# Refining a minibinder against a Neisseria Tat pathway signal sequence domain protein

The binder covered a mostly helical surface, mixing nonpolar and charged side chains, on a Tat pathway signal sequence domain protein from an unclassified Neisseria. The target sequence may represent a single domain of that protein.

Target sequence: MKTTVLTTALAALTLAALPAAGAEENANRRACRLGAELFYIINDAAINGQTEQQAMSRAENAVTQKFPGAGQELYHRLRDSGHLAQKFREMKSFDQTADKNIGTADKLRRNKESYAQALQKCAAEN

Starting binder, 66 residues: MTKKEAFEQLLKEIKQLLSLAKEDIEKYEKSPDKNEKELKEFLEMIIAIIGIIKVEIFFFFQRYNN

This is the structural model for those sequences.
Amino acid sequence: MKTTVLTTALAALTLAALPAAGAEENANRRACRLGAELFYIINDAAINGQTEQQAMSRAENAVTQKFPGAGQELYHRLRDSGHLAQKFREMKSFDQTADKNIGTADKLRRNKESYAQALQKCAAEN
Amino acid sequence: MTKKEAFEQLLKEIKQLLSLAKEDIEKYEKSPDKNEKELKEFLEMIIAIIGIIKVEIFFFFQRYNN
């Protein structure tokens, strides 16, 4: 029963990903976009010298506007556990130490490239 | 921080994300009803967690791809 349930559910997710004209997005691509947006925002905020509160507010606004359901629920769990705030602090620390000699424009460009490539590669079929 | 410290932090974060998935699996296994809505919500959460893990790994490689 449990093995059958997992197999059926995986198939159902595949079927829900059927392409259509317009803005349709399967669950896997939506999950990848959530991750890409969150890490882009966290990194962008760190590079631009924003406060932790500013970074978290940006992440909350983006999720509220773009990612209902499981995405918003997962965001809340990452926020409430401190995972996102910790990630922001790690990025600020890295920016001030290992990346201190890399110019801001290069950091911003790298972050945009990381977003675009992460979305593309995360969503690609295996 | 050093590359080594960053990698160790990545592993810790992945463990935390996998722990969330484990919690969701255990909750679903103990659910008394296991109806179609509950199954869909469970699978969508697991897919979301996997997506976060995949992207976090990708951002790490983009930073340390040299």
């Amino acid at each position: 029963m449990k093995t059958t349930v997992l197999t059926t559910a995986l198939a159902a997710l595949t079927l829900a990903a059927l392409p259509a004209a317009g803005a349709e997005e399967n669950a896997n691509r939506r999950a990848c976009r959530l991750g890409a947006e969150l890490f882009y925002i966290i990194n962008d905020a760190a590079i631009n010298g924003q406060t932790e509160q500013q970074a978290m507010s940006r992440a909350e606004n983006a999720v509220t506007q773009k990612f209902p359901g499981a995405g918003q629920e997962l965001y809340h769990r990452l926020r409430d556990s401190g995972h996102l705030a910790q990630k922001f602090r790690e990025m600020k620390s890295f920016d001030q130490t290992a990346d201190k000699n890399i110019g801001t424009a290069d950091k911003l460009r790298r972050n945009k490239e990381s977003y675009a490539q992460a979305l593309q590669k995360c969503a690609a079929e295996n | 921080m050093t590359k080594k410290e960053a990698f160790e932090q990545l592993l810790k974060e992945i463990k935390q994300l996998l722990s969330l998935a484990k919690e969701d699996i255990e909750k679903y296994e103990k659910s008394p009803d296991k109806n179609e809505k509950e199954l869909k919500e469970f699978l969508e959460m697991i897919i979301a967690i996997i997506g976060i893990i995949k992207v976090e790994i990708f951002f790490f490689f983009q930073r340390y791809n040299n």

The binder's first helix lay along target residues R77, H83, K87 and E90. Its second helix ran past target residues L74, F39, A118 and C122, ending near F94. All structures and binding changes described here were computed rather than measured in the lab.

Each candidate carried a pair of replacements in the binder and was compared with the working design, the best sequence up to that point.

## 1. M1A and L43M

Together, M1A and L43M were predicted to be tolerated, and the starting sequence remained the working design. M1, in the binder's N-terminal loop, had rested against target E90 and made a backbone hydrogen bond to T97. L43, in the second helix, had touched target L13. Neither new residue held a steady contact, suggesting that these interactions contributed little.

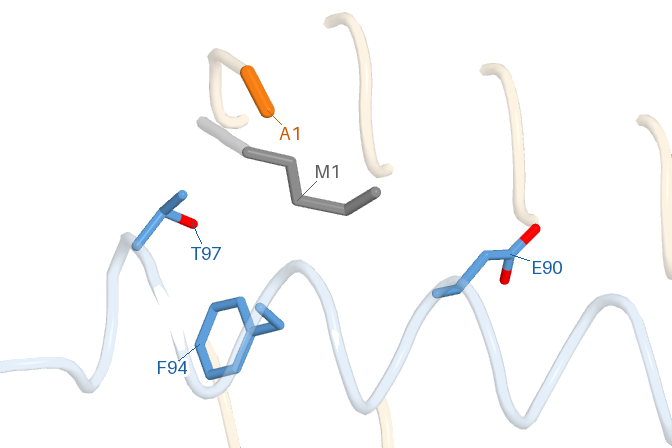
M1A is shown near target E90, F94 and T97, with the old side chain gray, the new one orange and target residues blue. Here and below, any dashes link polar atoms that lie close in one sampled model; the discussion ignores those that don't recur across predictions.

## 2. L43Y and R63L

Predicted affinity held level with L43Y and R63L, which were not kept. Tyrosine 43 met target E24 instead of L13. Late in the second helix, leucine 63 retained arginine's contacts with target M91 and F94, but lost both its salt bridge to D99 and its proximity to the positive R110. The lost attraction and relieved repulsion may have offset each other.

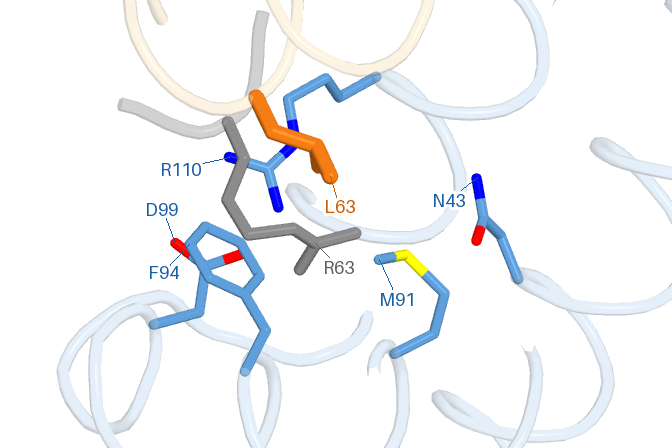
R63L is shown with target M91, F94, D99 and R110.

## 3. E29R and I47M

The candidate with E29R and I47M was on a par with the working design by the score and was set aside. Position 29, in the first helix, had no steady target contact with either charge. In the second helix, methionine 47 kept isoleucine's contact with target A27 and exchanged target L13 for N28, apparently an even trade.

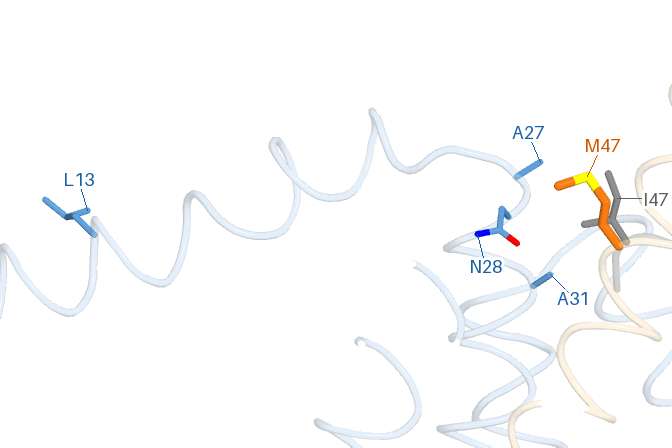
I47M is shown with target L13, A27, N28 and A31.

## 4. M45N and F59L

M45N and F59L together were predicted to weaken binding and were discarded. Both sat in the second helix. M45 had lain across target A70, E73 and L74, whereas the shorter, polar asparagine only grazed A70. F59 had nestled among target F39, Y40, S114, Y115 and A118, of which leucine reached just F39 and A118. Reduced nonpolar burial was a likely cause, though either site could have been responsible.

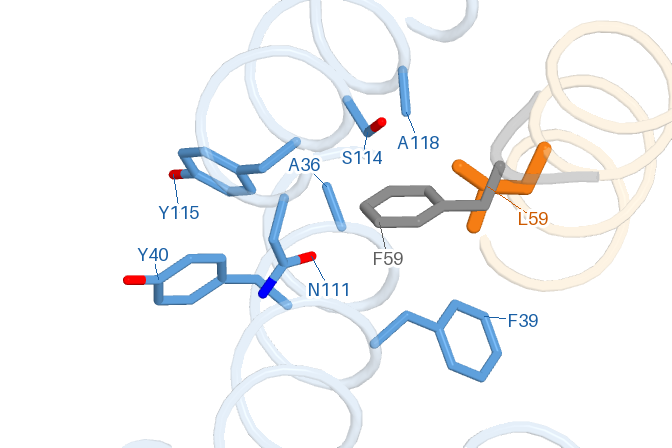
F59L is shown among target F39, Y40, S114, Y115 and A118.

## 5. E44K and Q62E

E44K and Q62E, both in the second helix, left predicted affinity about the same and were not adopted. Position 44 merely brushed target A70, whether acidic or basic. Q62 had leaned on target S114, while glutamate made only glancing contact with S114 and Q117. Such light contacts may explain why the charge changes mattered little.

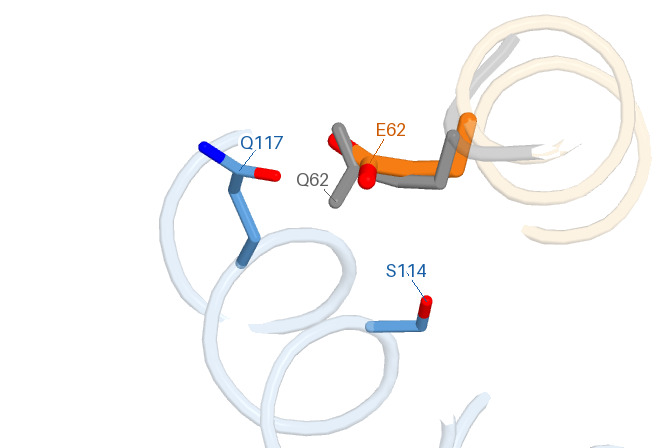
Q62E is shown beside target S114 and Q117.

## 6. Q9N and A48L

Predicted affinity increased with Q9N and A48L, and this candidate became the working design. In the first helix, asparagine 9 still touched target E90 but lacked glutamine's hydrogen bond to it. In the second, A48 had scarcely reached target A31 and L74, whereas leucine settled against A31 and A70. Binder E44 also gained contact with target A70, and binder Q62 a hydrogen bond to target Q117. Filling spare nonpolar space at position 48 was a plausible explanation, although neither replacement was tested alone.

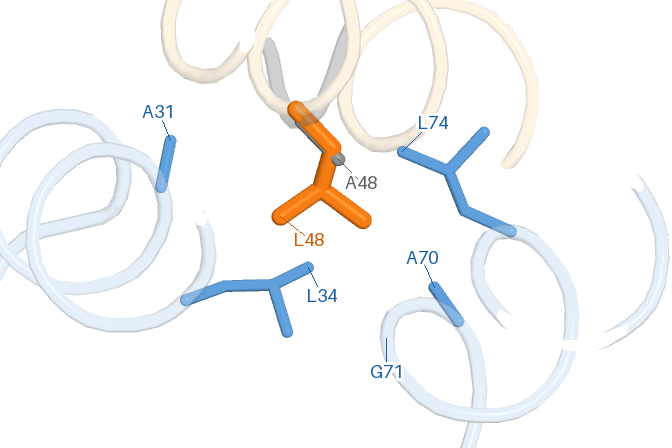
A48L is shown with target A31, L34, A70 and L74.

## 7. L17Y and R63W

L17Y with R63W was predicted to be tolerated, leaving the working design unchanged. In the first helix, tyrosine 17 touched target L78, where leucine had touched H83. Tryptophan 63 gave up the salt bridge to target D99, kept M91 and F94, and spread against N43, R110 and N111. The broader contact brought the pair no net predicted gain.

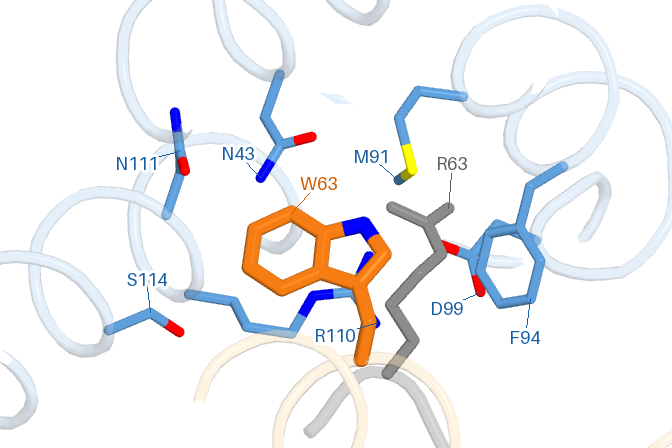
R63W is shown with target N43, M91, F94, D99, R110 and N111.

## 8. V55F and Q62T

Combining V55F and Q62T was predicted to be neutral, so neither was carried forward. V55, in the second helix, had sat among target C32, G35, A36, F39 and C122. Phenylalanine lost C32 but extended to Y115, A118 and L119, suggesting room for a larger nonpolar group. Threonine 62 touched target Q117 without glutamine's hydrogen bond, and binder M1 lost its contacts with target E90 and T97.

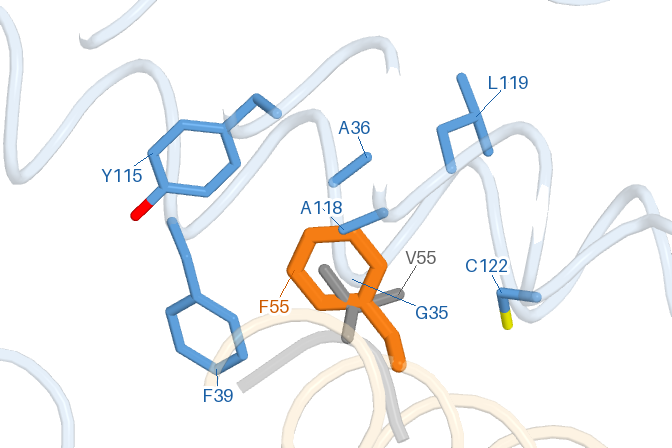
V55F is shown among target G35, A36, F39, Y115, A118, L119 and C122.

## 9. F58Y and R63M

Predicted binding changed little with F58Y and R63M, and the working design stood. F58, in the second helix, had covered target S114, Q117, A118 and K121. Tyrosine shifted from S114 and Q117 toward C122 and E125, forming a hydrogen bond with E125. Methionine 63 retained target M91 and F94 without the D99 salt bridge. Every replacement at 63 preserved those nonpolar contacts, which may have mattered more than the charge.

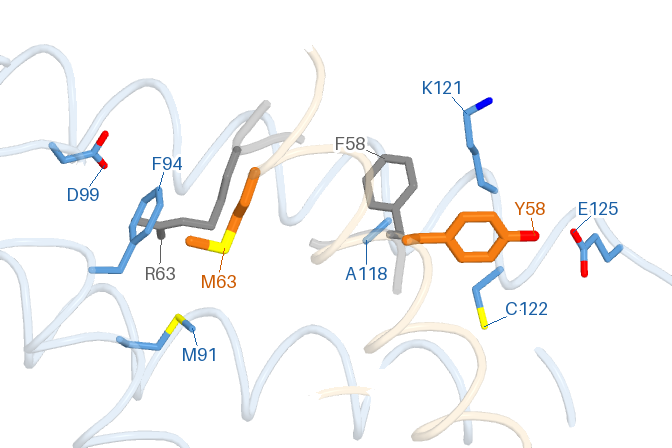
F58Y and R63M are shown with target M91, F94, D99, A118, K121, C122 and E125.

## 10. K3A and E56K

K3A and E56K were predicted to be tolerated but were not retained. Position 3, early in the first helix, made no steady target contact before or after. E56, in the second helix, had touched target F39 and formed a salt bridge with K87. Lysine kept F39 and made a hydrogen bond to H83, perhaps compensating for placing a positive charge beside K87.

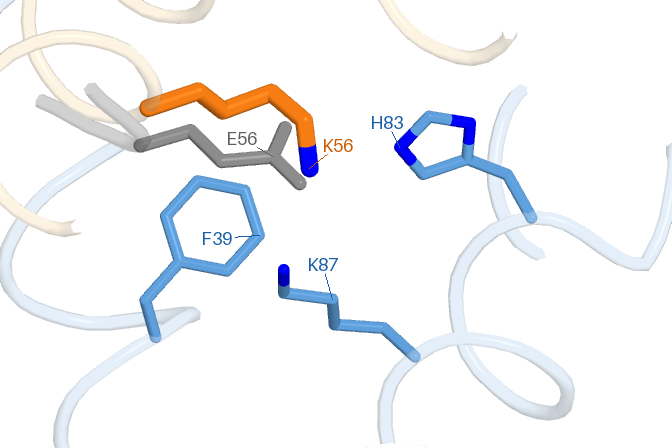
E56K is shown with target F39, H83 and K87.

## 11. I47L and K54Y

The candidate bearing I47L and K54Y, both in the second helix, was inferior by the score and was dropped. I47 had rested on target A27, while leucine only skimmed A27, N28 and A31. K54 had made hydrogen bonds to target N28 and the backbone of C122. Tyrosine still touched C122 but traded those bonds for a hydrogen bond to E125. Either the looser fit or the lost bonds could have accounted for the decline.

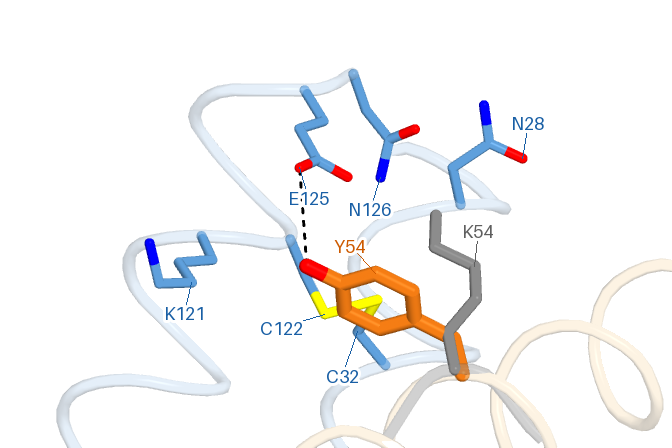
K54Y is shown with target N28, C122 and E125.

## 12. E13L and F58I

E13L and F58I were together predicted to improve binding, and both joined the working design. E13, in the first helix, had touched target H83 and formed a salt bridge with K87, but lay near the negative E90. Leucine removed both charge interactions and lay against H83, Q86 and K87. Isoleucine 58 kept target Q117, A118 and K121 and exchanged S114 for C122, while binder V55 gained contact with target A118. Relieved repulsion or a closer nonpolar fit might have helped, but their contributions were not separated.

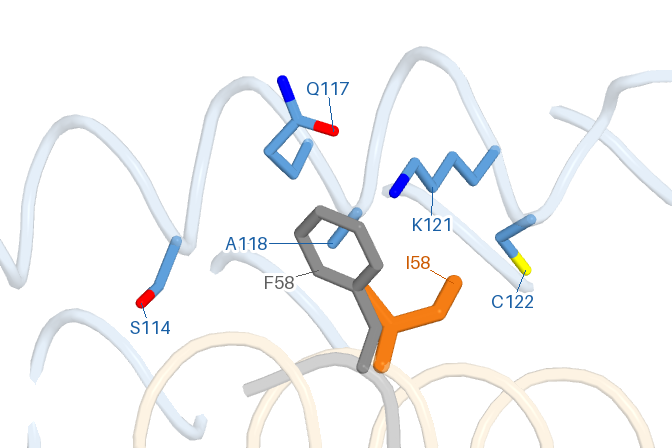
F58I is shown with target S114, Q117, A118, K121 and C122.

## 13. E44L and I52R

Predicted affinity decreased with E44L and I52R, so both were left behind. Position 44 touched target A70 as either residue. I52, midway along the second helix, had fitted against the hydrophobic target residues L34, F39 and L74. Arginine lost these, instead touching G35 and L78 and forming hydrogen bonds to H83 and the G35 backbone. Those bonds probably could not repay the cost of putting a charge into a nonpolar site, though I52R was not tested alone.

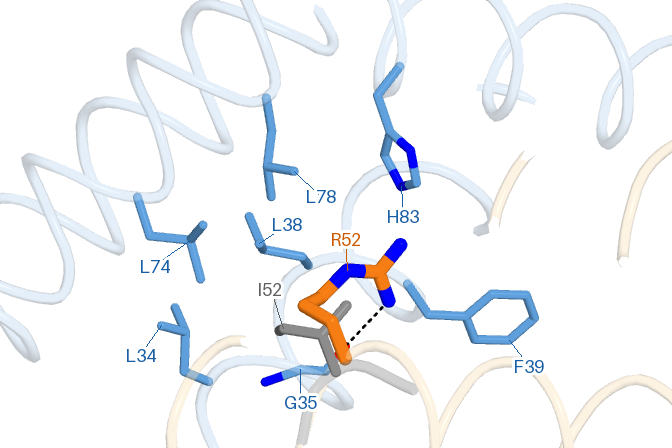
I52R is shown among target L34, G35, F39, L74, L78 and H83.

## 14. M1P and L13M

By the score, M1P with L13M roughly matched the working design, which stayed in place. Proline 1 kept target F94 and gained S93, but lost E90 and the backbone hydrogen bond to T97. At binder position 13, methionine reproduced leucine's contacts with target H83, Q86 and K87, as suited a nonpolar side chain of similar size.

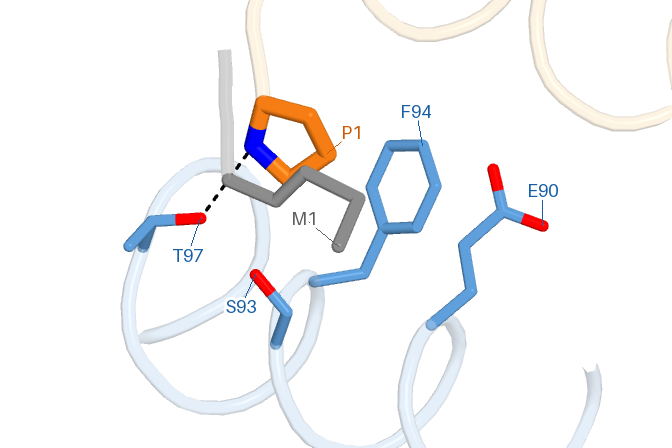
M1P is shown with target E90, S93, F94 and T97.

## 15. L13A and E56D

Shortening two side chains through L13A and E56D was predicted to be tolerated, and the working design was unchanged. Alanine 13 lost target Q86 and only brushed H83 and K87. Aspartate 56 preserved the contact with target F39 and the salt bridge to K87, but lost a hydrogen bond to H83. This suggested that leucine's bulk at 13 was dispensable. If E13L had helped, removing the acid may have been the reason.

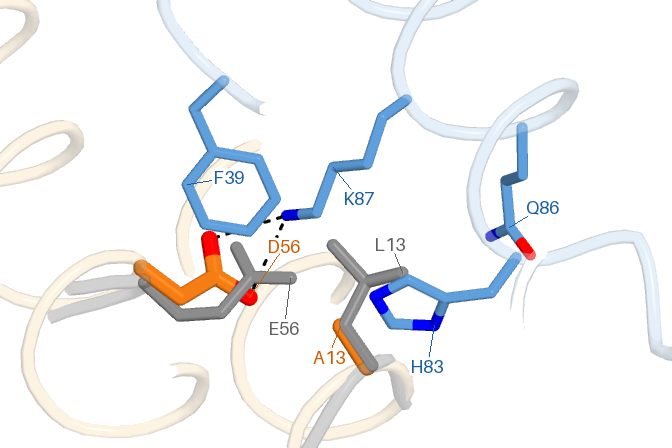
E56D and L13A are shown with target F39, H83, Q86 and K87.

## 16. D24E and E56R

The pairing of D24E and E56R was predicted to be damaging and was not kept. In the first helix, glutamate 24 preserved aspartate's salt bridge to target R77 but came close to the negative E73. Arginine 56 still touched target F39 and K87, but lost the H83 hydrogen bond and formed its salt bridge with E90 instead of K87. Binder L13 and Q16 also lost contacts. Since lysine had been tolerated at 56, positive charge there seemed an insufficient explanation. Arginine's bulk or the repulsion at 24 might have contributed.

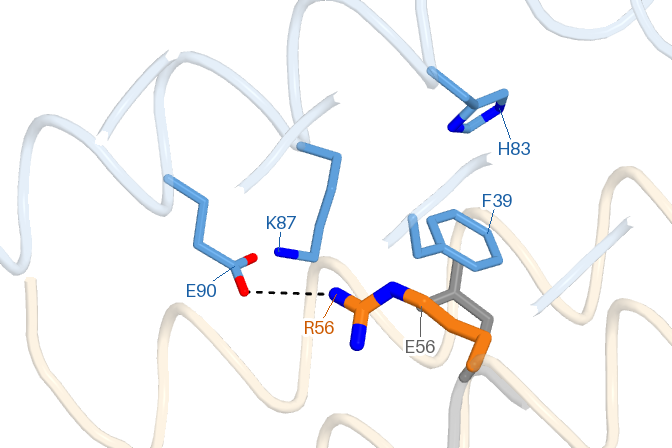
E56R is shown with target F39, H83, K87 and E90.

## 17. E23D and F59K

E23D and F59K were predicted to impair binding and were discarded. In the first helix, the shorter aspartate 23 hardly reached target R77, losing glutamate's salt bridge. Lysine 59 kept target F39 and formed hydrogen bonds with S114, but lost the ring's contacts with Y115 and A118. As with F59L, a less well filled aromatic pocket was a plausible cause, although each candidate also lost contacts through its other replacement.

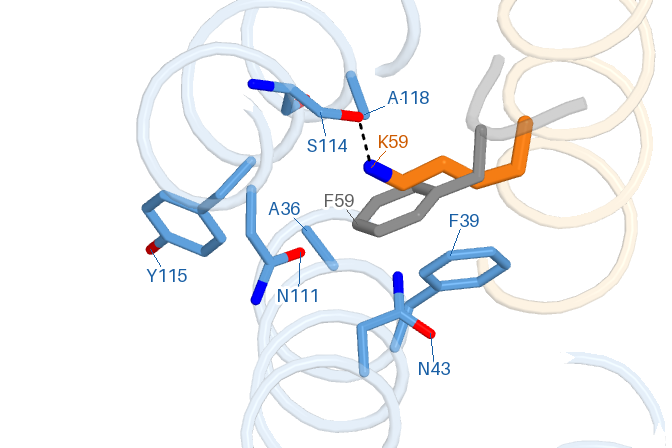
F59K is shown among target F39, S114, Y115 and A118.

## 18. A6G and L39R

A6G and L39R had little effect on predicted affinity and were not carried forward. A6, in the first helix, had touched target F94, whereas glycine only grazed E90. Binder position 39, in the second helix, made no steady target contact as leucine or arginine. Both positions appeared peripheral.

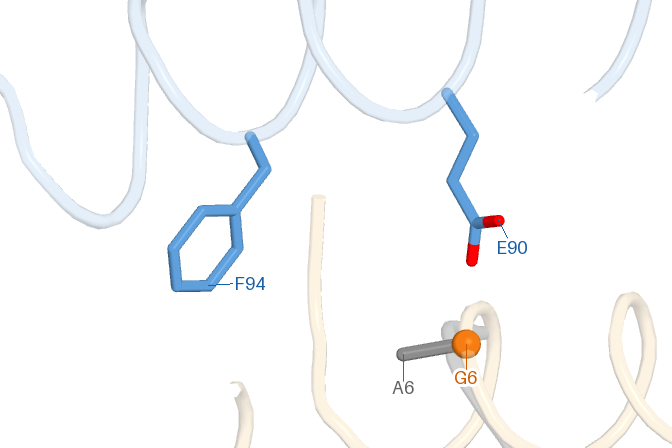
A6G is shown near target E90 and F94.

The best design overall was candidate 12, which carried Q9N, E13L, A48L and F58I. It was far superior to the starting binder by the score, and its interface was predicted with confidence.

Final binder: MTKKEAFENLLKLIKQLLSLAKEDIEKYEKSPDKNEKELKEFLEMIILIIGIIKVEIIFFFQRYNN

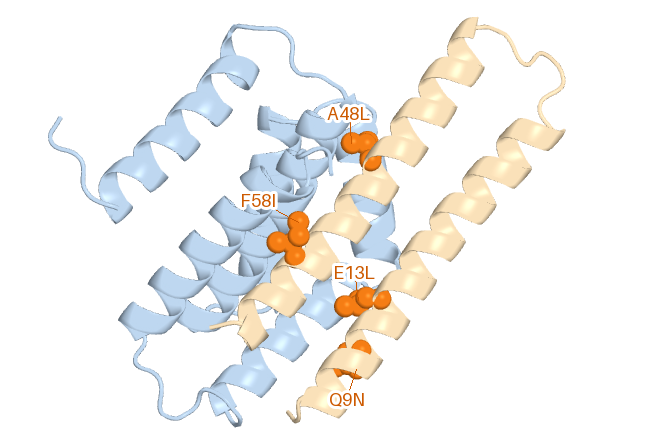
The whole final complex is shown with the target pale blue, the binder pale orange and the side chains that differ from the start as orange spheres.

## What the predictions favored for this target

The predictions favored a hydrophobic face along the binder's second helix, although paired replacements made every single-position preference an inference. Binder M45, L48, I49 and I52 covered the target patch formed by A31, L34, F39, A70 and L74. Binder V55 and I58 lay against target A118 and C122, and the ring of binder F59 fitted among target F39, Y115 and A118. Added bulk accompanied a predicted gain at 48, but not at 55 or 63.

Around this core, the favored design placed binder E23 and D24 opposite target R77, and binder K54 within hydrogen-bonding reach of target N28. An uncharged residue suited binder position 13, near target E90. Binder position 56 accepted glutamate, aspartate or lysine, while 63 accepted varied side chains that reached target F94. Binder positions 1, 3, 6, 29, 39, 43 and 62 tolerated the changes tried.

The predictions argued chiefly against a short polar residue at binder position 45, arginine at 52, and loss of the aromatic ring at 59. They also disfavored the I47L and K54Y pair, the D24E and E56R pair, and, less certainly, an acid at 23 too short to reach target R77.